# Fitting a helical minibinder to ribosomal protein bS6

The site on small ribosomal subunit protein bS6 posed a mixed chemical problem. Its β-strands and an adjoining loop displayed aromatic and aliphatic side chains among several arginines, so a binder had to cover nonpolar surface while leaving charged groups paired or solvated.

Target sequence: MALRNYEVTYILDPTLGDDAVEGLKEKFSQNVSSAGGEIQDIKSWGKRRLAYELNGRLEGIYVTMRFDSDTGTAAELRRIMGLSDEVMRSMFVRTN

Starting binder, 94 residues: SEEKEEVKEFLKETGRALGISDDEVDEIFDMVDNGEEVEDITRKTIRIFFKNGVKDFDIFYGFLLPLWLVLGSKLSEEEVKKLWDEVKKEEENQ

The predicted pose of the binder on its target:
């Protein structure tokens, strides 16, 4: 299958402890790698104040993951993130 | 693309909450589409924030992080803070 370059920025519930945040980062990266994709980078940007409420919160924990995958894997990750109560927002781009 | 529109829509929602117009967000994306340099785009964004009375660096940085998804390069937080301070000084000297 052809691999494409993706980036996703996701915003996590600010009440999550560090272990929970790391667990989610690992879960999402494993969704990609177990489907034959490759993780290029994961950058945590920390807890930031929001301009407006997301899920009743005024802060969010920002994470960006760069990865290579086929389009189906990226679509499945988007679906999984959309169903995750801990993920307040996600934004995907294909960079190639 | 649909993905680029997703980022643009989030940034417009963020902008509206801050008093930043959709047209001002469109100006930022015009610079992105024209391939302008990340430093110039960052400075423009800072000026838009200051013009609209938004002086919270943390909120600004939260706007910038999704914008980097559609940019070809990034600046470190230290570099962004430097630009923020430079533009702030420029605005004070008008």
């Amino acid at each position: 299958m052809a691999l494409r370059n993706y980036e996703v920025t996701y915003i996590l519930d600010p009440t999550l402890g560090d272990d929970a945040v790391e667990g989610l980062k690992e879960k999402f990266s494993q969704n990609v790698s177990s489907a034959g994709g490759e993780i290029q980078d994961i950058k945590s940007w920390g807890k930031r104040r929001l301009a407006y409420e997301l899920n009743g919160r005024l802060e969010g924990i920002y994470v960006t993951m760069r990865f290579d995958s086929d389009t189906g894997t990226a679509a499945e990750l988007r679906r999984i993130m959309g169903l995750s109560d801990e993920v307040m927002r996600s934004m995907f781009v294909r960079t190639n | 693309s649909e993905e680029k529109e997703e980022v643009k829509e989030f940034l417009k929602e963020t902008g509206r909450a801050l008093g930043i117009s959709d047209d001002e967000v469109d100006e930022i994306f015009d610079m992105v589409d024209n391939g302008e340099e990340v430093e110039d785009i960052t400075r423009k964004t800072i000026r838009i924030f200051f013009k609209n009375g938004v002086k919270d660096f943390d909120i600004f940085y939260g706007f910038l992080l999704p914008l980097w998804l559609v940019l070809g390069s990034k600046l470190s937080e230290e570099e962004v803070k430097k630009l923020w301070d430079e533009v702030k000084k420029e605005e004070e000297n008008q």

All structures and changes in binding were computed rather than measured. Each variant was made from, and compared with, the incumbent, the best design up to that point.

## 1. L65M

Binder Leu65, on helix 4, rested against the target's Trp45 and Tyr62. For L65M, predicted binding was far lower. Methionine reached both rings, while binder Lys74 came close to the like-charged target Lys43. Repulsion may have contributed, as may the cost of ordering a more flexible side chain.

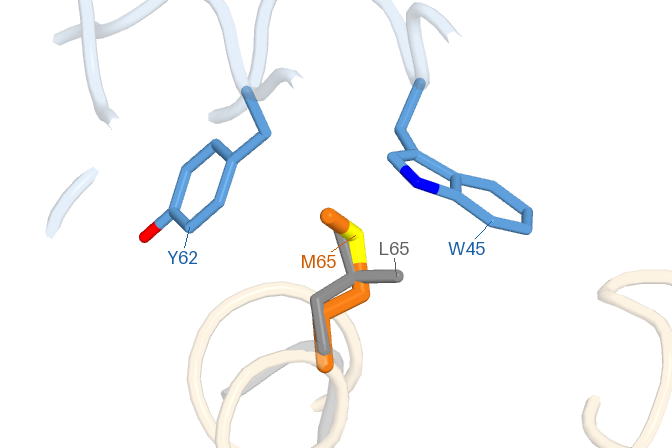
L65M beside target Trp45 and Tyr62, with the old side chain gray, the new one orange and target residues blue. These views use one predicted model apiece and draw its polar contacts as dashes; the description keeps to bonds found in a majority of the models.

## 2. F10K

Binder Phe10, on helix 1, lay against target Ile11, Arg89 and Met91. Once F10K was made, the modelled interaction was severely undermined. The binder could not be placed reliably, but replacing a ring with a positive charge, beside an arginine and two nonpolar residues, was probably costly.

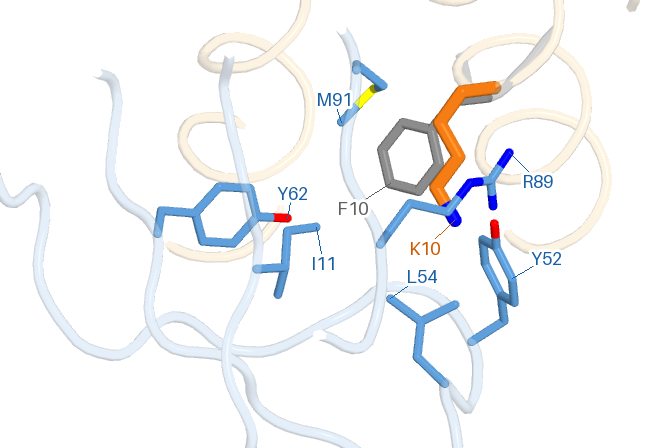
F10K laid onto the earlier design's pose, near target Ile11, Arg89 and Met91.

## 3. F10P

Proline replaced the same ring, which covered target Ile11, Arg89 and Met91. Against the incumbent, the F10P variant's computed binding was judged far worse. Of those three partners, proline kept only Met91. Binder Glu3 and Glu6 gained contacts with target Arg94 and Phe92, respectively, but binder Asp58 lost its salt bridge to target Arg49. Lost nonpolar coverage was a likely cause, perhaps compounded by proline straining the helix.

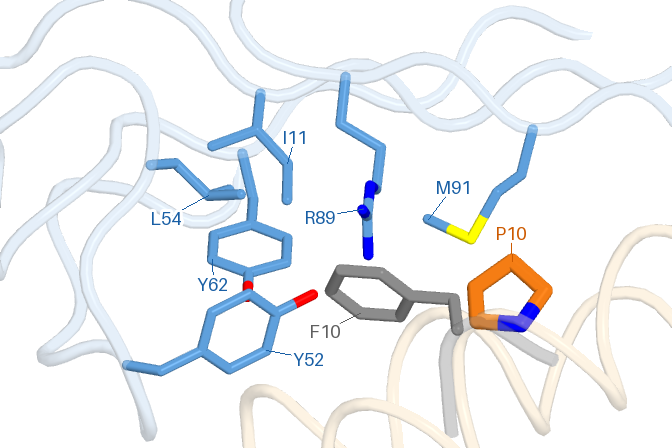
F10P with target Ile11, Tyr52, Arg89 and Met91.

## 4. D58F and L69K

On helix 4, binder Asp58 formed salt bridges with target Arg48 and Arg49, while Leu69 touched target Glu7, Thr9, Met91 and Val93. Together, D58F and L69K sharply lowered predicted affinity. No dependable pose emerged. Either removing the arginines' partner or burying a lysine could have been responsible.

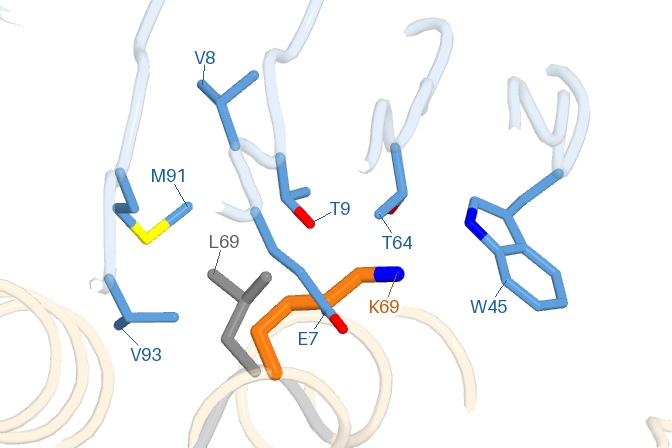
L69K laid onto the earlier design's pose, near target Glu7, Thr9, Met91 and Val93.

## 5. P66V

Binder Pro66 sat within helix 4, against target Met91. In the P66V variant, predicted recognition of the target was better, and it became the incumbent. Valine kept the Met91 contact, and binder Leu69 now also reached target Val8, although binder Glu6 lost its contact with Met91 and its hydrogen bond to the target's Phe92 backbone. Valine restores the backbone NH that proline lacks, so it may have steadied the helix while staying compact and nonpolar.

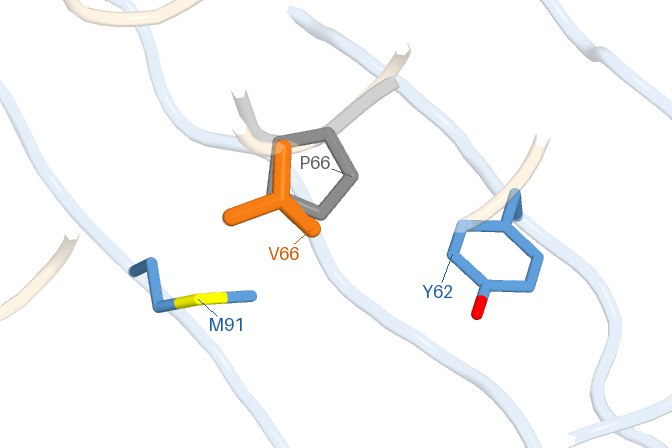
P66V with target Tyr62 and Met91.

## 6. E13K

Binder Glu13, on helix 1, leaned on target Tyr52, hydrogen-bonded to it and formed a salt bridge with target Arg89. For E13K, predicted binding was higher, and the mutation was carried forward with P66V. Lysine still lay against Tyr52 but made neither polar interaction. The contacts did not explain the gain, though exposed salt bridges often contribute little once desolvation is paid for.

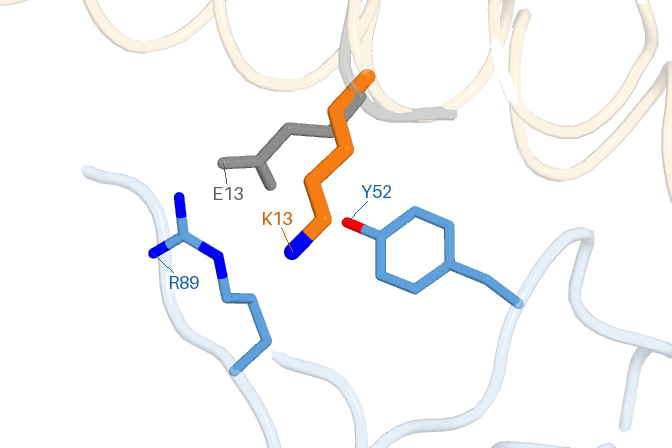
E13K with target Tyr52 and Arg89.

## 7. E3D and K13F

In the incumbent, Glu3 on helix 1 paired with target Arg78, touched Val93 and hydrogen-bonded to the Arg94 backbone; binder Lys13 lay along target Tyr52. Once E3D and K13F were made, the computed interaction was weakened. Both new residues kept the old partners. Binder Phe10 and Thr14 gained contact with Tyr52, while binder Ala17 lost target Ala51 and Tyr52. Helix 1 may have sat less well against that loop, but neither mutation could be blamed alone.

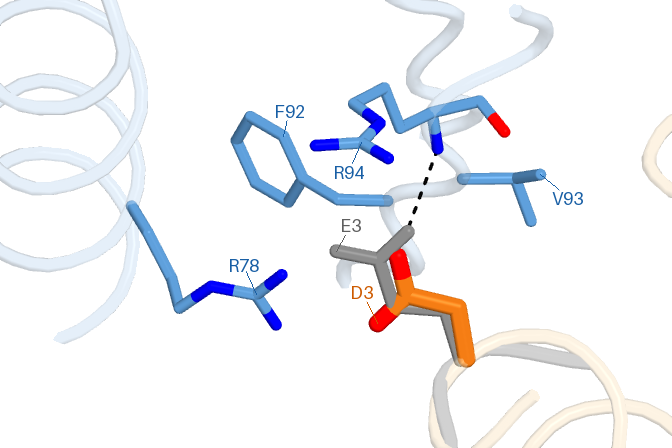
E3D with target Arg78, Val93 and Arg94.

## 8. L69F

Binder Leu69 now contacted target Glu7, Val8, Thr9, Met91 and Val93. Compared with the incumbent, the L69F variant was predicted to bind far worse. The ring touched the same residues, but binder Glu3 lost its hydrogen bond to the target's Arg94 backbone. The patch probably suited leucine's shape better than a larger, flat ring.

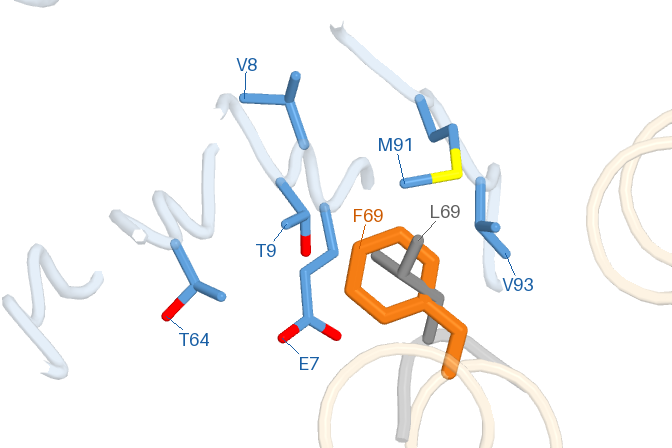
L69F with target Glu7, Val8, Thr9, Met91 and Val93.

## 9. T14E

Binder Thr14, on helix 1, only grazed target Ala51 and Tyr52. T14E greatly lowered expected affinity. Glutamate made fuller contact with both residues, but probably at the price of partly burying a carboxylate with no positive partner.

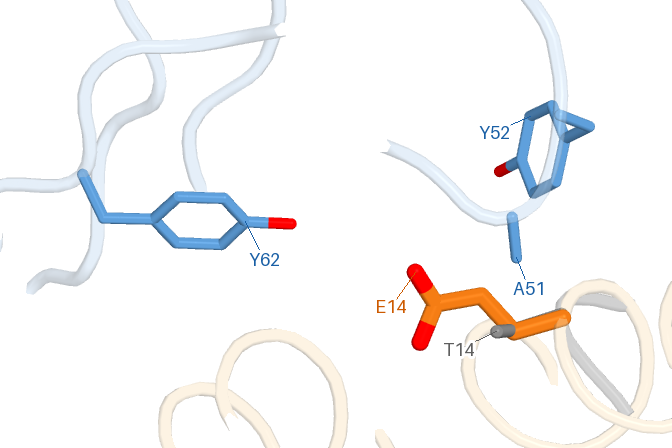
T14E with target Ala51, Tyr52 and Tyr62.

## 10. K13E and Y61I

Binder Lys13 touched target Tyr52, and Tyr61, on helix 4, lay against target Trp45 and Arg48. With K13E and Y61I, modelled recognition was about the same, and the incumbent stayed. The restored glutamate merely brushed Tyr52, and isoleucine kept Arg48 but lost Trp45. Binder Leu65 gained a backbone hydrogen bond to target Thr9. Since lysine had earlier outperformed glutamate, Y61I may have offset the reversion, though it was not tested alone.

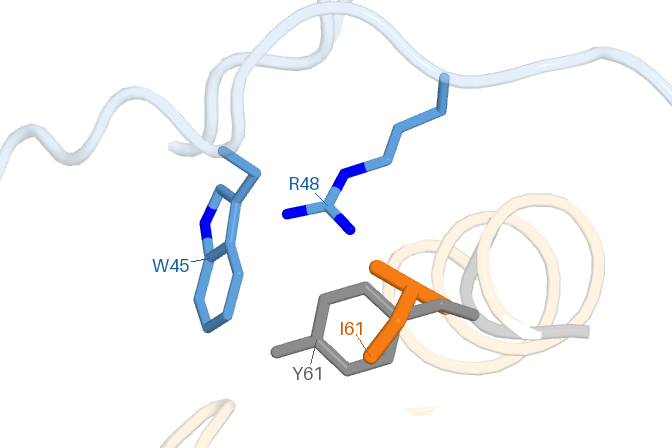
Y61I with target Trp45 and Arg48.

## 11. L65F

Binder Leu65 still sat against target Trp45 and Tyr62. For L65F, computed binding was much lower, and the complex had no trustworthy arrangement. Together with L65M, this suggested that the position depended on leucine's size and branching as well as its hydrophobicity.

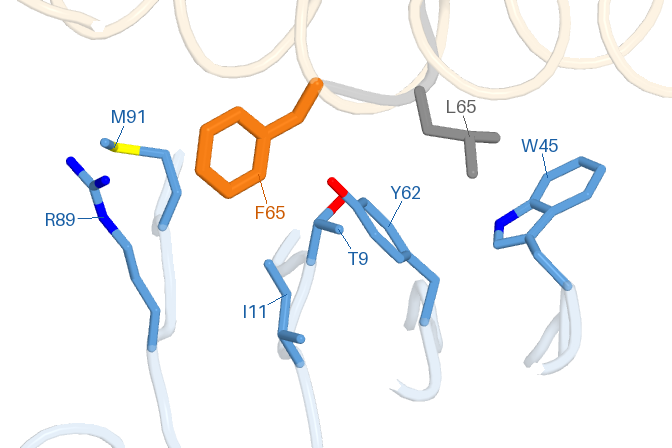
L65F with target Thr9, Trp45 and Tyr62.

## 12. Y61F and V66Y

Binder Tyr61 contacted target Trp45 and Arg48, and binder Val66 contacted target Met91. Once Y61F and V66Y were made, the predicted interaction was undermined. Phe61 kept both partners, while Tyr66 extended from Met91 to target Thr9 and Ile11, and binder Val7 also reached Met91. However, binder Glu6 lost its salt bridge to target Arg78, binder Ala17 lost target Ala51, and binder Lys74 approached the like-charged target Arg66. Added bulk at position 66 may have disturbed the fit, but this pair alone could not establish that.

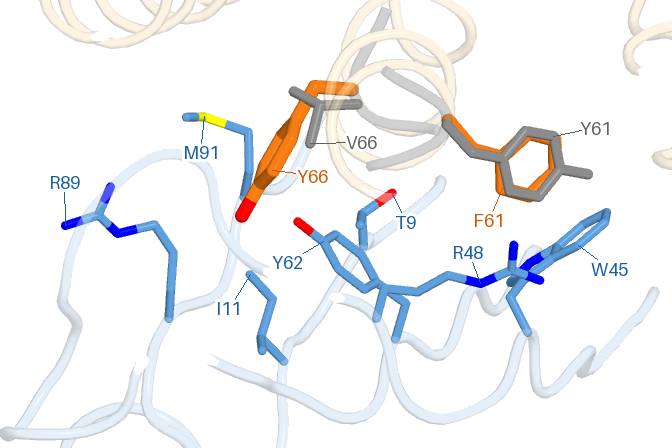
V66Y and Y61F with target Thr9, Ile11, Trp45, Arg48 and Met91.

## 13. E77I

Binder Glu77, on helix 5, formed a salt bridge with target Arg48. Set against the incumbent, the E77I variant's modelled binding was judged far worse. The binder adopted a different pose, with isoleucine just skimming target Tyr52 and Arg89. The charge pair had probably helped fix its orientation.

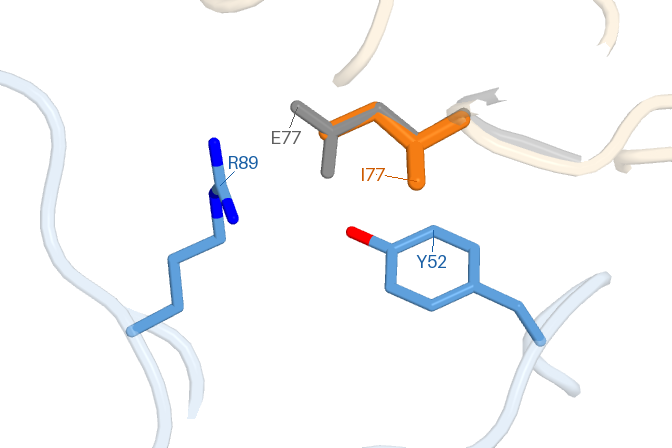
E77I near target Tyr52 and Arg89, with the old binder laid onto the new pose.

## 14. E3W and Y61D

Binder Glu3 engaged target Arg78, Val93 and the Arg94 backbone, while binder Tyr61 covered target Trp45 and Arg48. E3W with Y61D lowered predicted affinity steeply. The pose shifted, and neither new residue held a consistent contact. Binder Asp58 lost its salt bridge to Arg48, and binder Ile59 left target Arg49 and Leu50. Losing the acid, the ring or both could have caused the slip.

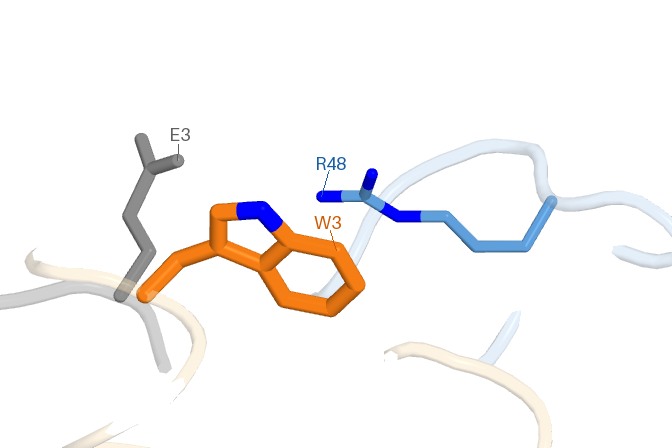
E3W with target Arg48 drawn and the old binder laid onto the new pose.

## 15. L69T

Binder Leu69 spanned target Glu7, Val8 and Thr9 on one strand and Met91 and Val93 on another. In the L69T variant, predicted recognition was poorer. Threonine kept Glu7 and Val93 and hydrogen-bonded to Thr9, but no longer reached Val8 or Met91. The new bond apparently did not repay the lost nonpolar contact, again pointing to a leucine-sized space.

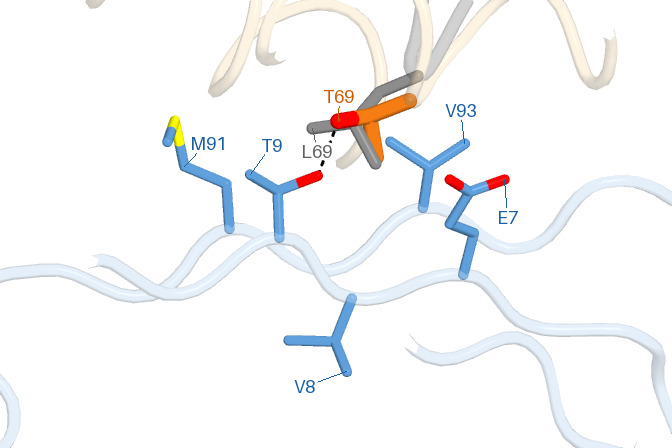
L69T with target Glu7, Val8, Thr9, Met91 and Val93.

## 16. F29L and Y61F

Binder Phe29, on helix 2, had no lasting contact with the target, whereas Tyr61 met target Trp45 and Arg48. For F29L with Y61F, predicted binding was higher, and both were kept. Leu29 likewise made no regular contact, and Phe61 retained both partners. Binder Phe10 gained target Tyr52, and binder Leu65 formed a backbone hydrogen bond to target Thr9. The tyrosine hydroxyl seemed dispensable, making V66Y the likelier liability in variant 12. The gain here could have come from position 61, from repacking within the binder, or both.

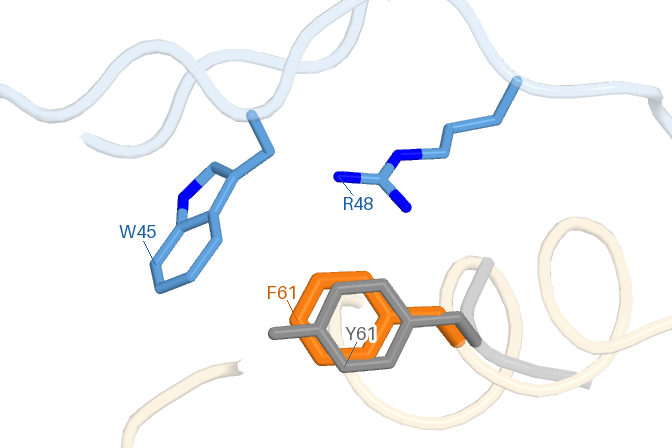
Y61F with target Trp45 and Arg48.

## What the target wants from a binder

The best design carried E13K, F29L, Y61F and P66V. It had a confidently modelled interface and was predicted to bind far better than the starting binder.

Final sequence: SEEKEEVKEFLKKTGRALGISDDEVDEILDMVDNGEEVEDITRKTIRIFFKNGVKDFDIFFGFLLVLWLVLGSKLSEEEVKKLWDEVKKEEENQ

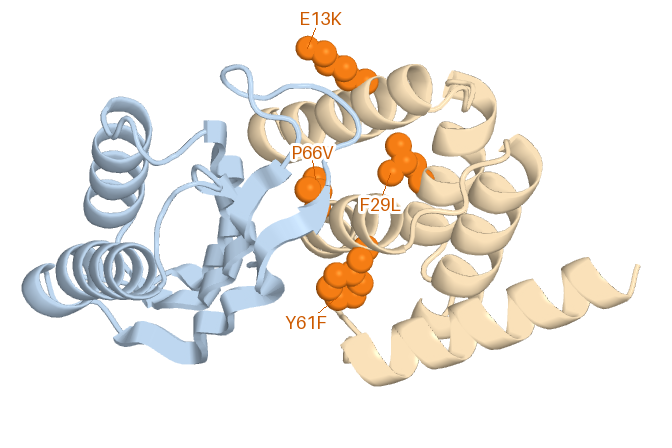
The final complex, with the target pale blue, the binder pale orange and side chains that differ from the start as orange spheres.

The predictions favored a closely fitted nonpolar center on binder helices 1 and 4. Phe10 supplied a ring against target Tyr52, Arg89 and Met91. Leucine was preferred at 65, against target Trp45 and Tyr62, and at 69, across the strands. Compact valine suited 66, and phenylalanine served at 61, although a ring was not shown to be essential there. Along the target loop, binder Lys13 was preferred to glutamate, while Ala17, Leu18 and Ile59 added nonpolar contacts from positions that were never mutated.

Around that center, the favored designs kept acids facing the target's arginines: binder Glu3 and Glu6 toward Arg78, Asp56 and Asp58 toward Arg49, and Asp58 and Glu77 toward Arg48. Of these acids, only Glu77 was tested alone.

The predictions argued against lysine or proline at binder position 10, glutamate at 14, reshaping either central leucine, removing the acid at 77 and, less certainly, a large ring at 66. They favored side chains that matched the local shape and charge over those that simply touched more of the target.